# Nanobody mutations at the interface with a Desulfobacteraceae coiled coil protein

## The starting design

The starting design was a 119-residue nanobody (VHH) directed at a coiled coil domain-containing protein from Desulfobacteraceae; the target sequence may represent one domain of it. All structures and outcomes below are predictions from modelling, and none was checked by experiment.

Target sequence: MSTKDKLIKNLESQITAWEKEAEAKQAEAEKKQARAENEKAGAALKEEFTEKIRSLQSDIEAAKEKLKEIKSAGEDRMADLKRQVSDWLG

Starting nanobody: QVQLQESGGGLVQAGGSLRLSCAASGSTSGLNQMGWYRQAPGKLRELVAAITSFGVTNYADSVKGRFTISRDNAKNTVYLQMNSLKAEDTAVYYCNAIRRRSGNQYDYWGQGTQVTVSS

In silico complex, binder last:
Amino acid sequence: MSTKDKLIKNLESQITAWEKEAEAKQAEAEKKQARAENEKAGAALKEEFTEKIRSLQSDIEAAKEKLKEIKSAGEDRMADLKRQVSDWLG
Amino acid sequence: QVQLQESGGGLVQAGGSLRLSCAASGSTSGLNQMGWYRQAPGKLRELVAAITSFGVTNYADSVKGRFTISRDNAKNTVYLQMNSLKAEDTAVYYCNAIRRRSGNQYDYWGQGTQVTVSS
């Protein structure tokens, strides 16, 4: 498996994991909002979860854009692209 | 540990401009996003703008076309250029950074900087 293929696979796996996390957070938010003691507490919980889901979706979008760049790049760019993704994902 | 330090807040006349900066220090590798939230008295803290390390941006509708977020990854610094300021932009502006690891999201917050827009 080439460096390019490995990088694509790793980033696709990360995207899938984040998409599942976003779905789980949406379900959790709906459950907690339904159990809130009052309307104000429910609205505050909804706002907090909305921002966490939005931020996760932004990272998913960024990963998908980087994936397109990797797929179109030549081998001379793979070391740099691997470093960028590694720095970003930790 | 990540520390966030805001600067650039202050008093400005309506229609004016300010530029906020936020420098991250400490263990800054793997910061997926940086951004700005604001909170006015009696209101919930709301997103103003956010940017990923690869340049994907989000803006609140109320600031689109007036505010621009940018990021210098080498300096771990995020900037918010605020133009055409209005009285309703008056708030404490908080820098935020997000790290994601193994299904966990870690949020880091600055202490905030006051922006006051006078008529």

Residues are numbered sequentially along each chain, without an antibody numbering scheme. The nanobody lay against a largely helical surface. Its framework residues Tyr37, Leu44 and Leu47 met target Glu47, Glu51 and Arg54, while CDR2 ran from Arg54 along the helix to Lys66 and also reached Trp88. In CDR1, Asn32 rested on target Trp88 and Gln33 bonded to Ser55 and Asp59. Arg100 of CDR3 lay among target Trp18, Ser55, Leu56 and Asp59.

Each candidate was built from the best design so far, the incumbent, and compared with it. Mutations always refer to the nanobody.

## CDR3 and the contact with target Trp88

Arg100Thr replaced an arginine that packed against target Trp18, Leu56 and Asp59, hydrogen-bonded to the side chain and backbone of Ser55, and formed a salt bridge with Asp59. The mutation was predicted to be harmful, and the candidate could not be placed reliably. Threonine is short and uncharged, so it probably lost both the packing and the salt bridge.

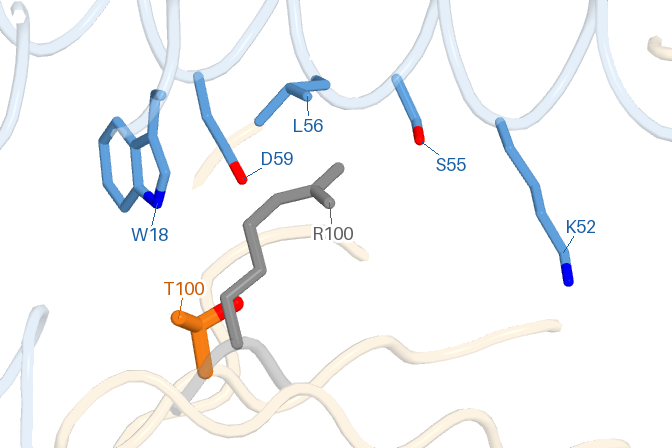
Arg100Thr laid onto the earlier pose near target Trp18, Ser55, Leu56 and Asp59, with the old side chain gray, the new one orange and target residues blue. Here and below, any dashes link polar atoms that lie close in one sampled model; the discussion ignores those that don't recur across predictions.

Arg100Lys put another long, positive side chain into the same site. The modelled interaction got much weaker, and no dependable pose emerged. Charge alone was apparently insufficient: lysine lacks the flat guanidinium group that lets arginine donate hydrogen bonds in several directions while packing against its neighbours.

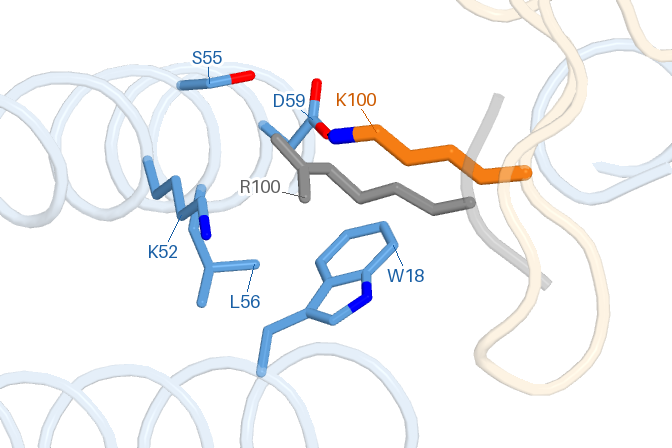
Arg100Lys with target Trp18, Ser55, Leu56 and Asp59.

Asn32Glu introduced an acid where the CDR1 asparagine rested on target Trp88. It was predicted to be strongly deleterious, with the binding geometry left uncertain. A charge may be costly to shield from water beside the tryptophan ring, and the nearby target Asp59 could have repelled it.

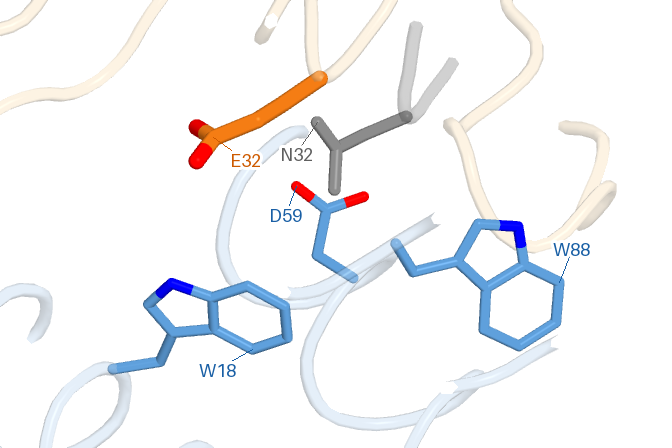
Asn32Glu with target Trp18, Asp59 and Trp88.

Ile98Val removed one methyl group from a CDR3 residue that only grazed target Ser55. Predicted affinity increased, and this candidate became the incumbent. Valine made equally little contact, but nanobody Gln33 gained a hydrogen bond to the Ser55 side chain. The smaller residue may have given Gln33 room to settle, an indirect benefit.

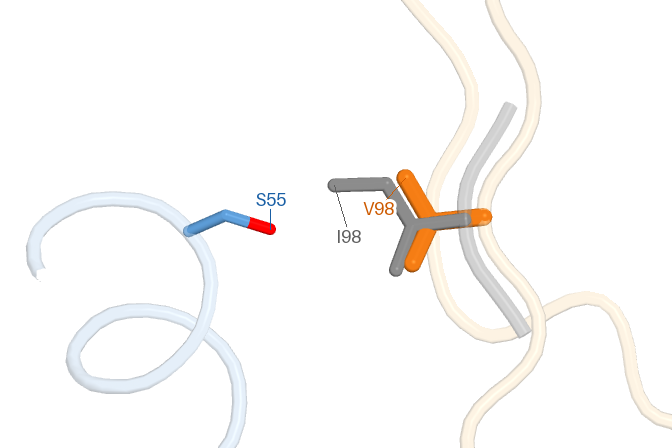
Ile98Val with target Ser55.

## Around target Ser55, Asp59 and Ala62

Asn32Tyr+Thr52Tyr+Phe54Ile altered the CDR1 contact with target Trp88 and two CDR2 residues. Thr52 had packed against target Ser58 and Ala62, and Phe54 against Ala62, Lys66, Gln84 and Trp88. The candidate was a much poorer predicted binder, with no trustworthy pose. Crowding by the tyrosines or loss of the phenyl ring could be responsible, but their effects were not separated.

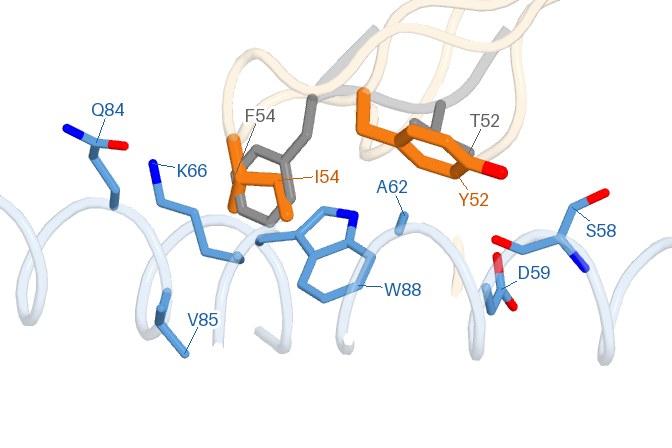
Thr52Tyr and Phe54Ile with target Ser58, Ala62, Lys66, Gln84 and Trp88.

Gln33Glu exchanged an amide for an acid of similar shape, at a residue that packed against and hydrogen-bonded to target Ser55 and Asp59. Predicted affinity decreased. Glu33 formed a salt bridge with target Arg54 and kept a bond to the Ser55 side chain, while nanobody Asn32 took up contact with Asp59. However, Glu33 lost the bonds to Asp59 and the Ser55 backbone and lay near the like charge of target Glu51. In this background, those costs seemed to outweigh the salt bridge.

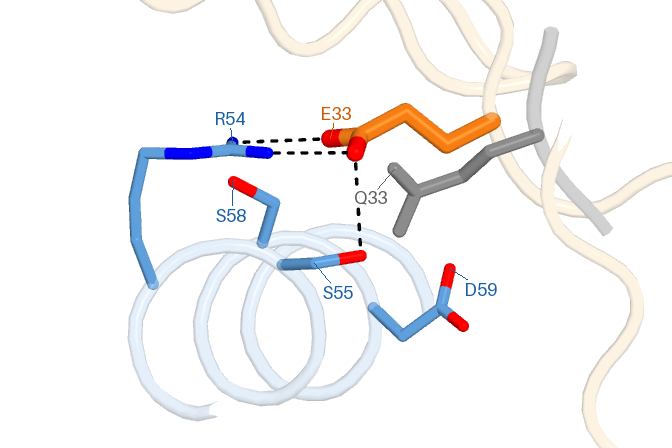
Gln33Glu with target Arg54, Ser55, Ser58 and Asp59.

Arg100Lys was tried again, now with Val98 present and the arginine's contacts with target Trp18, Ser55, Leu56 and Asp59 unchanged. It was predicted to be very harmful and gave no settled pose. The repeat supported the inference that the site needs arginine's shape and bonding pattern as well as its charge.

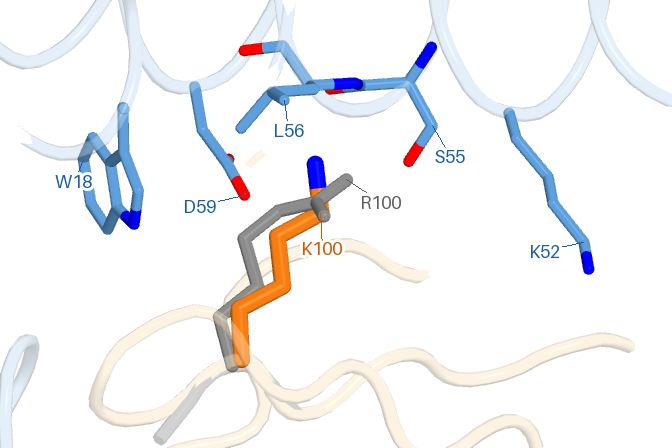
Arg100Lys laid onto the earlier pose beside target Trp18, Ser55, Leu56 and Asp59.

Gln33Thr shortened the side chain that bonded to target Ser55 and Asp59. The modelled interaction weakened sharply, and the nanobody's position became uncertain. Although threonine is polar, it was probably too short to span the same partners.

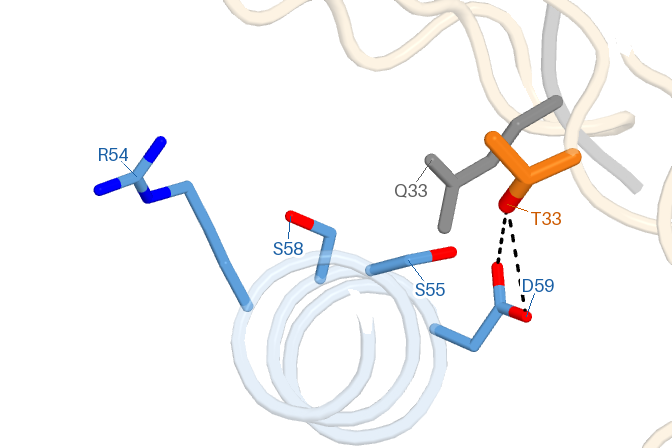
Gln33Thr with target Arg54, Ser55, Ser58 and Asp59.

Arg100Leu placed a purely hydrophobic residue where arginine touched target Trp18 and Leu56 and bonded to Ser55 and Asp59. Predicted affinity fell steeply, and no reliable complex was obtained. Leucine might suit the two nonpolar neighbours, but it offers nothing to the serine or aspartate.

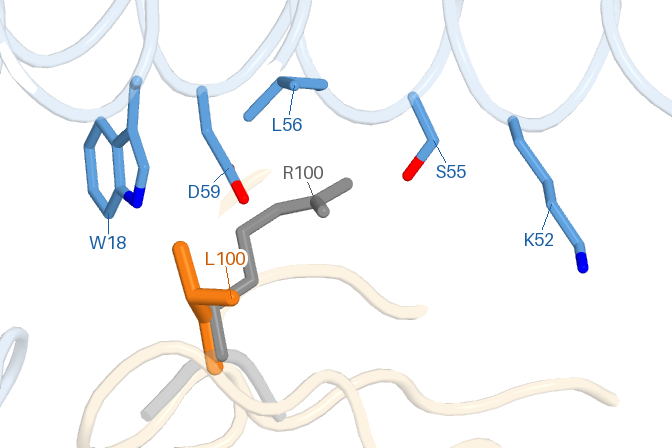
Arg100Leu laid onto the earlier pose beside target Trp18, Ser55, Leu56 and Asp59.

## The sites at target Trp18 and Trp88

Asn32Val+Val56Phe+Arg100Phe changed all three CDRs, replacing the asparagine on target Trp88, a valine that packed against Glu61 and Ala62, and the arginine paired with Asp59. The combination was predicted to be highly deleterious and had no well-defined pose. Loss of arginine could have sufficed, given the single mutations there, so little could be inferred about the other two changes.

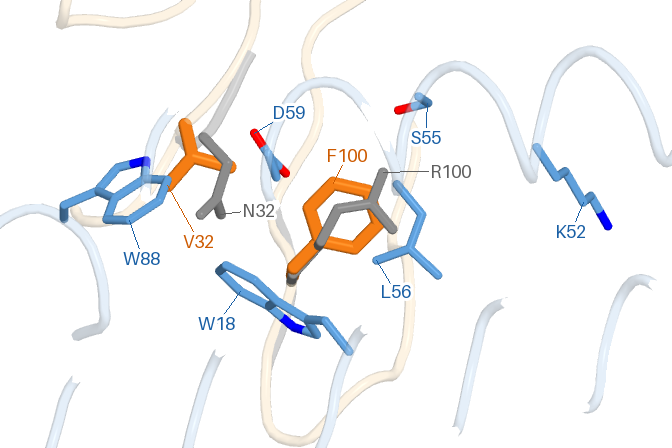
Arg100Phe and Asn32Val laid onto the earlier pose near target Trp18, Ser55, Asp59 and Trp88.

Asn32Lys brought a positive charge to the contact with target Trp88. This was a far poorer predicted binder, and its placement was unreliable. With both glutamate and lysine disfavored, repulsion by Asp59 could not be the whole explanation. The position may prefer a neutral side chain.

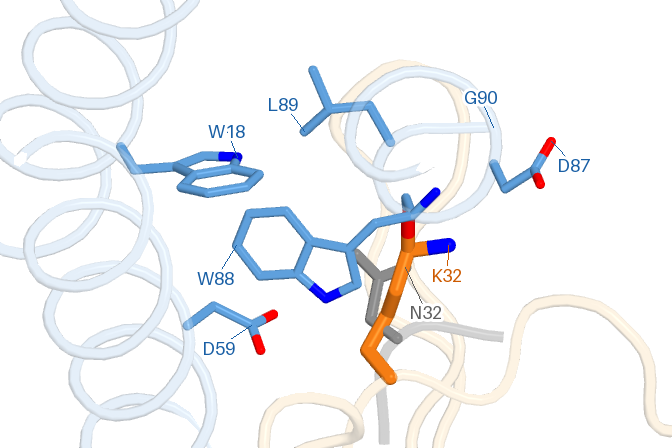
Asn32Lys with target Trp18, Asp59, Asp87 and Trp88.

Gly30Tyr added a large ring to a CDR1 position that had only brushed target Asp87 and Trp88. The modelled interaction got weaker. Tyr30 did pack against target Asp87 and Gly90, so the contacts did not explain the decline. The loop may have depended on glycine's backbone flexibility.

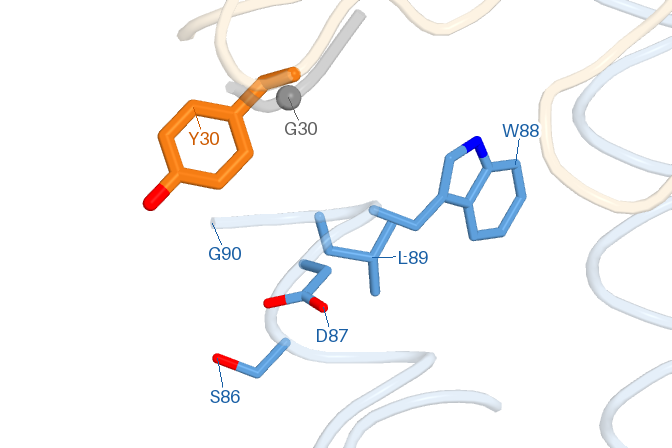
Gly30Tyr with target Asp87, Trp88 and Gly90.

Thr52Arg+Phe54Gln+Arg100Ser replaced the threonine on target Ser58 and Ala62, the phenyl ring reaching Lys66, Gln84 and Trp88, and the arginine between Trp18 and Asp59. A large decrease in affinity was predicted, with no credible pose. Aromatic packing and the CDR3 salt bridge were presumably lost together, and no single mutation could be blamed.

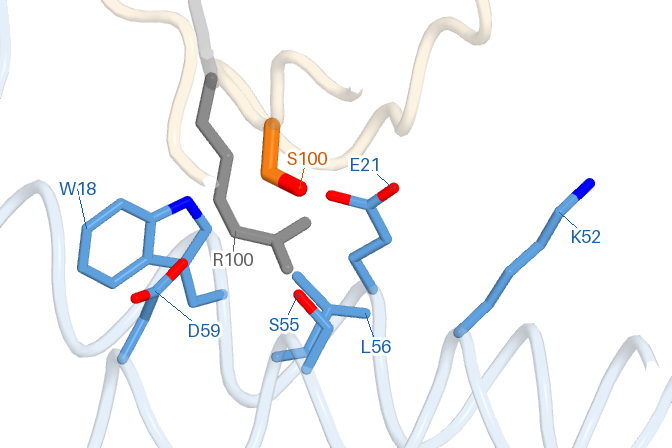
Arg100Ser with target Trp18, Ser55, Leu56 and Asp59.

Arg100Ile set a branched hydrocarbon in place of the arginine's contacts with target Trp18, Ser55, Leu56 and Asp59. It was predicted to be severely harmful, and the pose was unresolved. Like leucine, isoleucine probably failed to satisfy the polar half of the site.

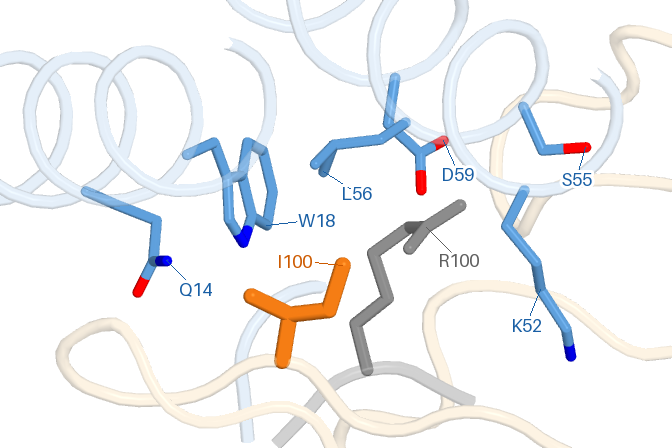
Arg100Ile with target Trp18, Ser55, Leu56 and Asp59.

## CDR1 and CDR2 between target Arg54 and Trp88

Asn32Gln+Gln33Glu+Val56Pro lengthened the amide on target Trp88, put an acid at the contact with Ser55 and Asp59, and replaced the valine on Glu61 and Ala62. The combination was predicted to be beneficial and became the incumbent, with Val98 retained.

Gln32 packed against target Asp59 and Trp88 and hydrogen-bonded to the Trp88 backbone. Glu33 again paired with target Arg54 and lay near Glu51, but now bonded to Ser58 as well as Ser55, and through its own backbone to Asp59. Pro56 touched only target Ala62. Nanobody Ser53 gained packing on Trp88, while Phe54 lost its contact with Gln84 and Arg100 lost its packing on Asp59 but kept the salt bridge.

Because Gln33Glu alone had been harmful, the gain depended on one or both accompanying mutations. The longer reach of Gln32 or a stiffening of CDR2 by proline could have contributed, but neither was tested alone.

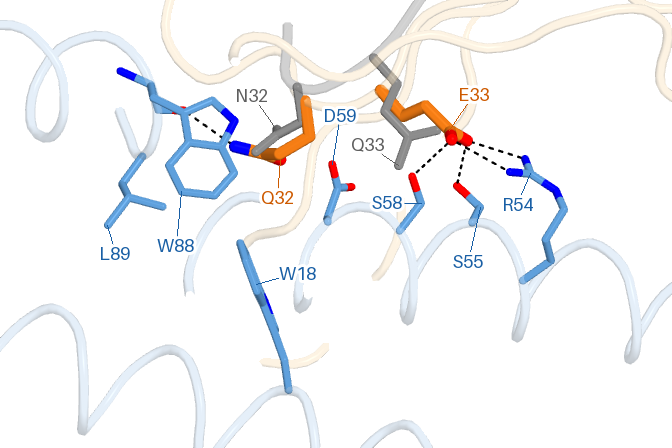
Asn32Gln and Gln33Glu with target Arg54, Ser55, Ser58, Asp59 and Trp88.

Ser29Leu+Glu33Val+Arg101Phe replaced the glutamate bonded to target Arg54, Ser55 and Ser58, along with two peripheral residues that lightly touched Asp87 and Gly90, respectively. The modelled interaction became far weaker, and no convincing pose was found. Valine could not have kept the glutamate's side-chain bonds, a plausible cause, although the other mutations may have contributed.

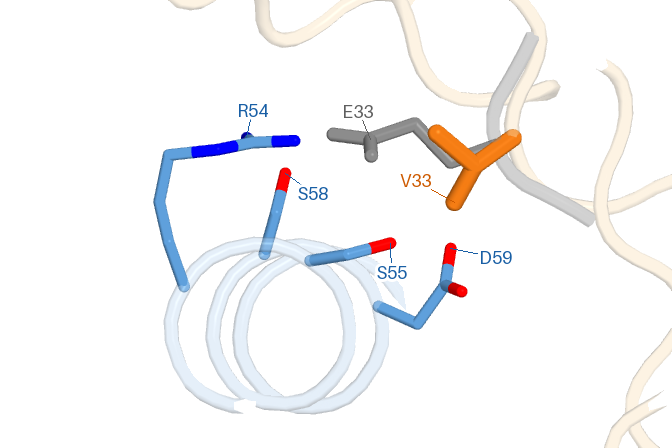
Glu33Val laid onto the earlier pose beside target Arg54, Ser55, Ser58 and Asp59.

Ser53Tyr enlarged a CDR2 residue that hydrogen-bonded to and packed against target Trp88. The candidate was a better predicted binder and was carried forward as the incumbent. Tyr53 gave up the hydrogen bond but still packed on Trp88. Nanobody Gln32 traded its packing on Asp59 and Trp88 for packing on Trp18 and a hydrogen bond to the Trp88 side chain, while Phe54 regained Gln84 and lost Ala62. Broader aromatic contact with the tryptophan, helped by these adjustments, probably accounted for the gain.

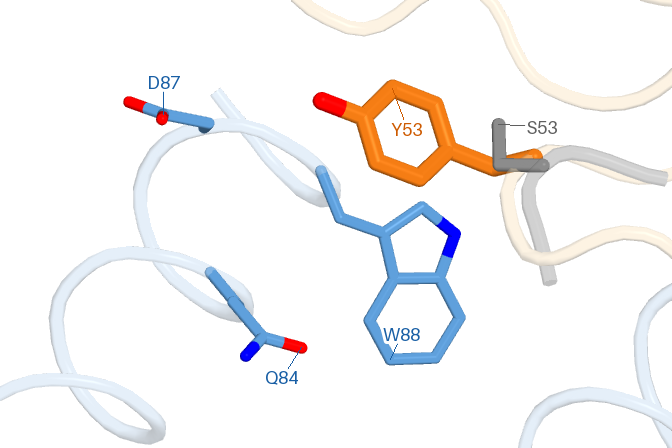
Ser53Tyr with target Gln84, Asp87 and Trp88.

## The polar patch from target Glu51 to Asp59

Glu33Tyr+Thr52Lys+Asn58Ser replaced the glutamate paired with target Arg54, the threonine on Ser58 and Ala62, and an asparagine that by then scarcely reached Arg54. Predicted affinity dropped markedly, and the nanobody shifted on the target. Lys52 bonded to target Ser58 and formed a salt bridge with Asp59, but neither Tyr33 nor the nanobody's new Ser58 held a stable contact. Nanobody Gly30 and Tyr53 gained bonds to target Asp87, whereas Gln32 lost its Trp18 packing and Trp88 side-chain bond, and Tyr37 lost its bond to Glu51. The new contacts apparently did not compensate for the disrupted ones.

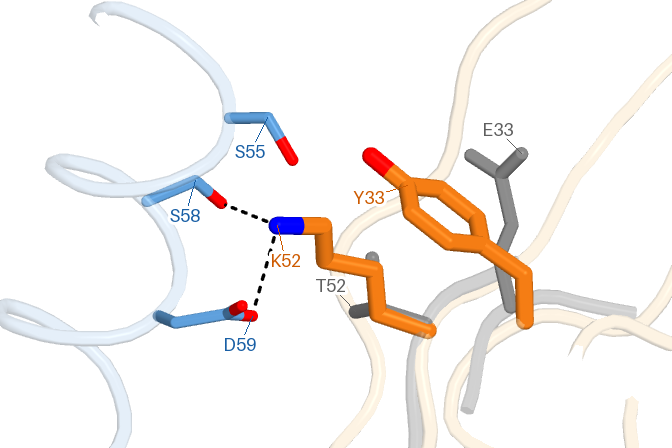
Glu33Tyr and Thr52Lys with target Ser55, Ser58 and Asp59, with the old binder laid onto the new pose.

Glu33Leu by itself removed the carboxylate that bonded to target Arg54, Ser55 and Ser58 and sat near Glu51. It was predicted to be strongly deleterious, and the pose moved. Leu33 merely packed against target Lys52 and Ser55. Nanobody Tyr37 lost contact with Glu51 and Gln32 lost its bond to the Trp88 side chain, although Gly30, Gln32 and Leu47 picked up contacts with target Asp87, Asp59 and Glu47, respectively. The polar bonds at position 33 thus appeared to hold the nanobody in register, and to matter more than relief from the repulsion by Glu51.

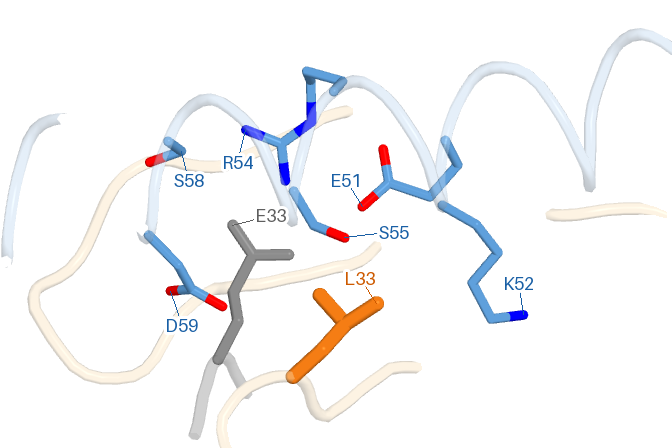
Glu33Leu with target Glu51, Lys52, Arg54, Ser55 and Ser58.

## What the predictions favor at this interface

The best design overall carried Asn32Gln+Gln33Glu+Ser53Tyr+Val56Pro+Ile98Val. It was a far better predicted binder than the starting nanobody, and its interface was modelled with confidence.

Final nanobody: QVQLQESGGGLVQAGGSLRLSCAASGSTSGLQEMGWYRQAPGKLRELVAAITYFGPTNYADSVKGRFTISRDNAKNTVYLQMNSLKAEDTAVYYCNAVRRRSGNQYDYWGQGTQVTVSS

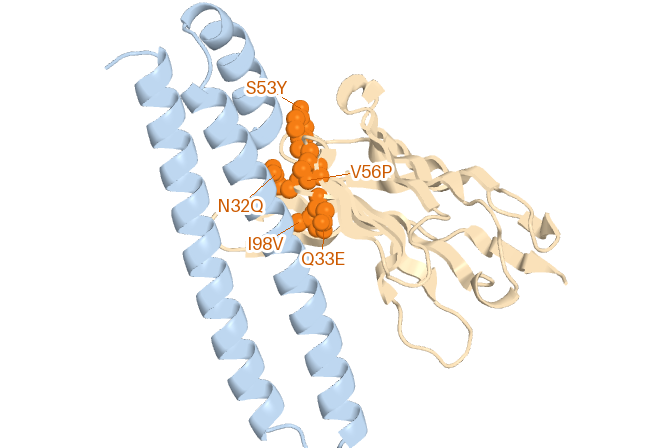
The whole final complex, with the target pale blue, the nanobody pale orange and side chains that differ from the start as orange spheres.

The predictions favored a polar centre on the target helix. Nanobody position 100 needed arginine, which combined packing on target Trp18 and Leu56 with bonds to Ser55 and Asp59. Position 33 called for a long polar side chain: glutamine in the original setting, or glutamate reaching target Arg54, Ser55 and Ser58 when accompanied by Gln32 and Pro56.

Around target Trp88, the preferred design had a neutral amide at nanobody position 32 and aromatic rings at 53 and 54. Compact Thr52 and Pro56 lay against target Ala62, and framework Tyr37 and Leu47 met Glu51 and Arg54, although Thr52 and Phe54 were only varied in combinations and the framework was never mutated. Valine was favored over isoleucine at 98.

The predictions argued against replacing Arg100, even with lysine, and against a charge at 32, a short or hydrophobic residue at 33, or tyrosine at 30. Added contacts or salt bridges were poor guides on their own, particularly when they came at the expense of the hydrogen bonds around target Ser55 and Asp59.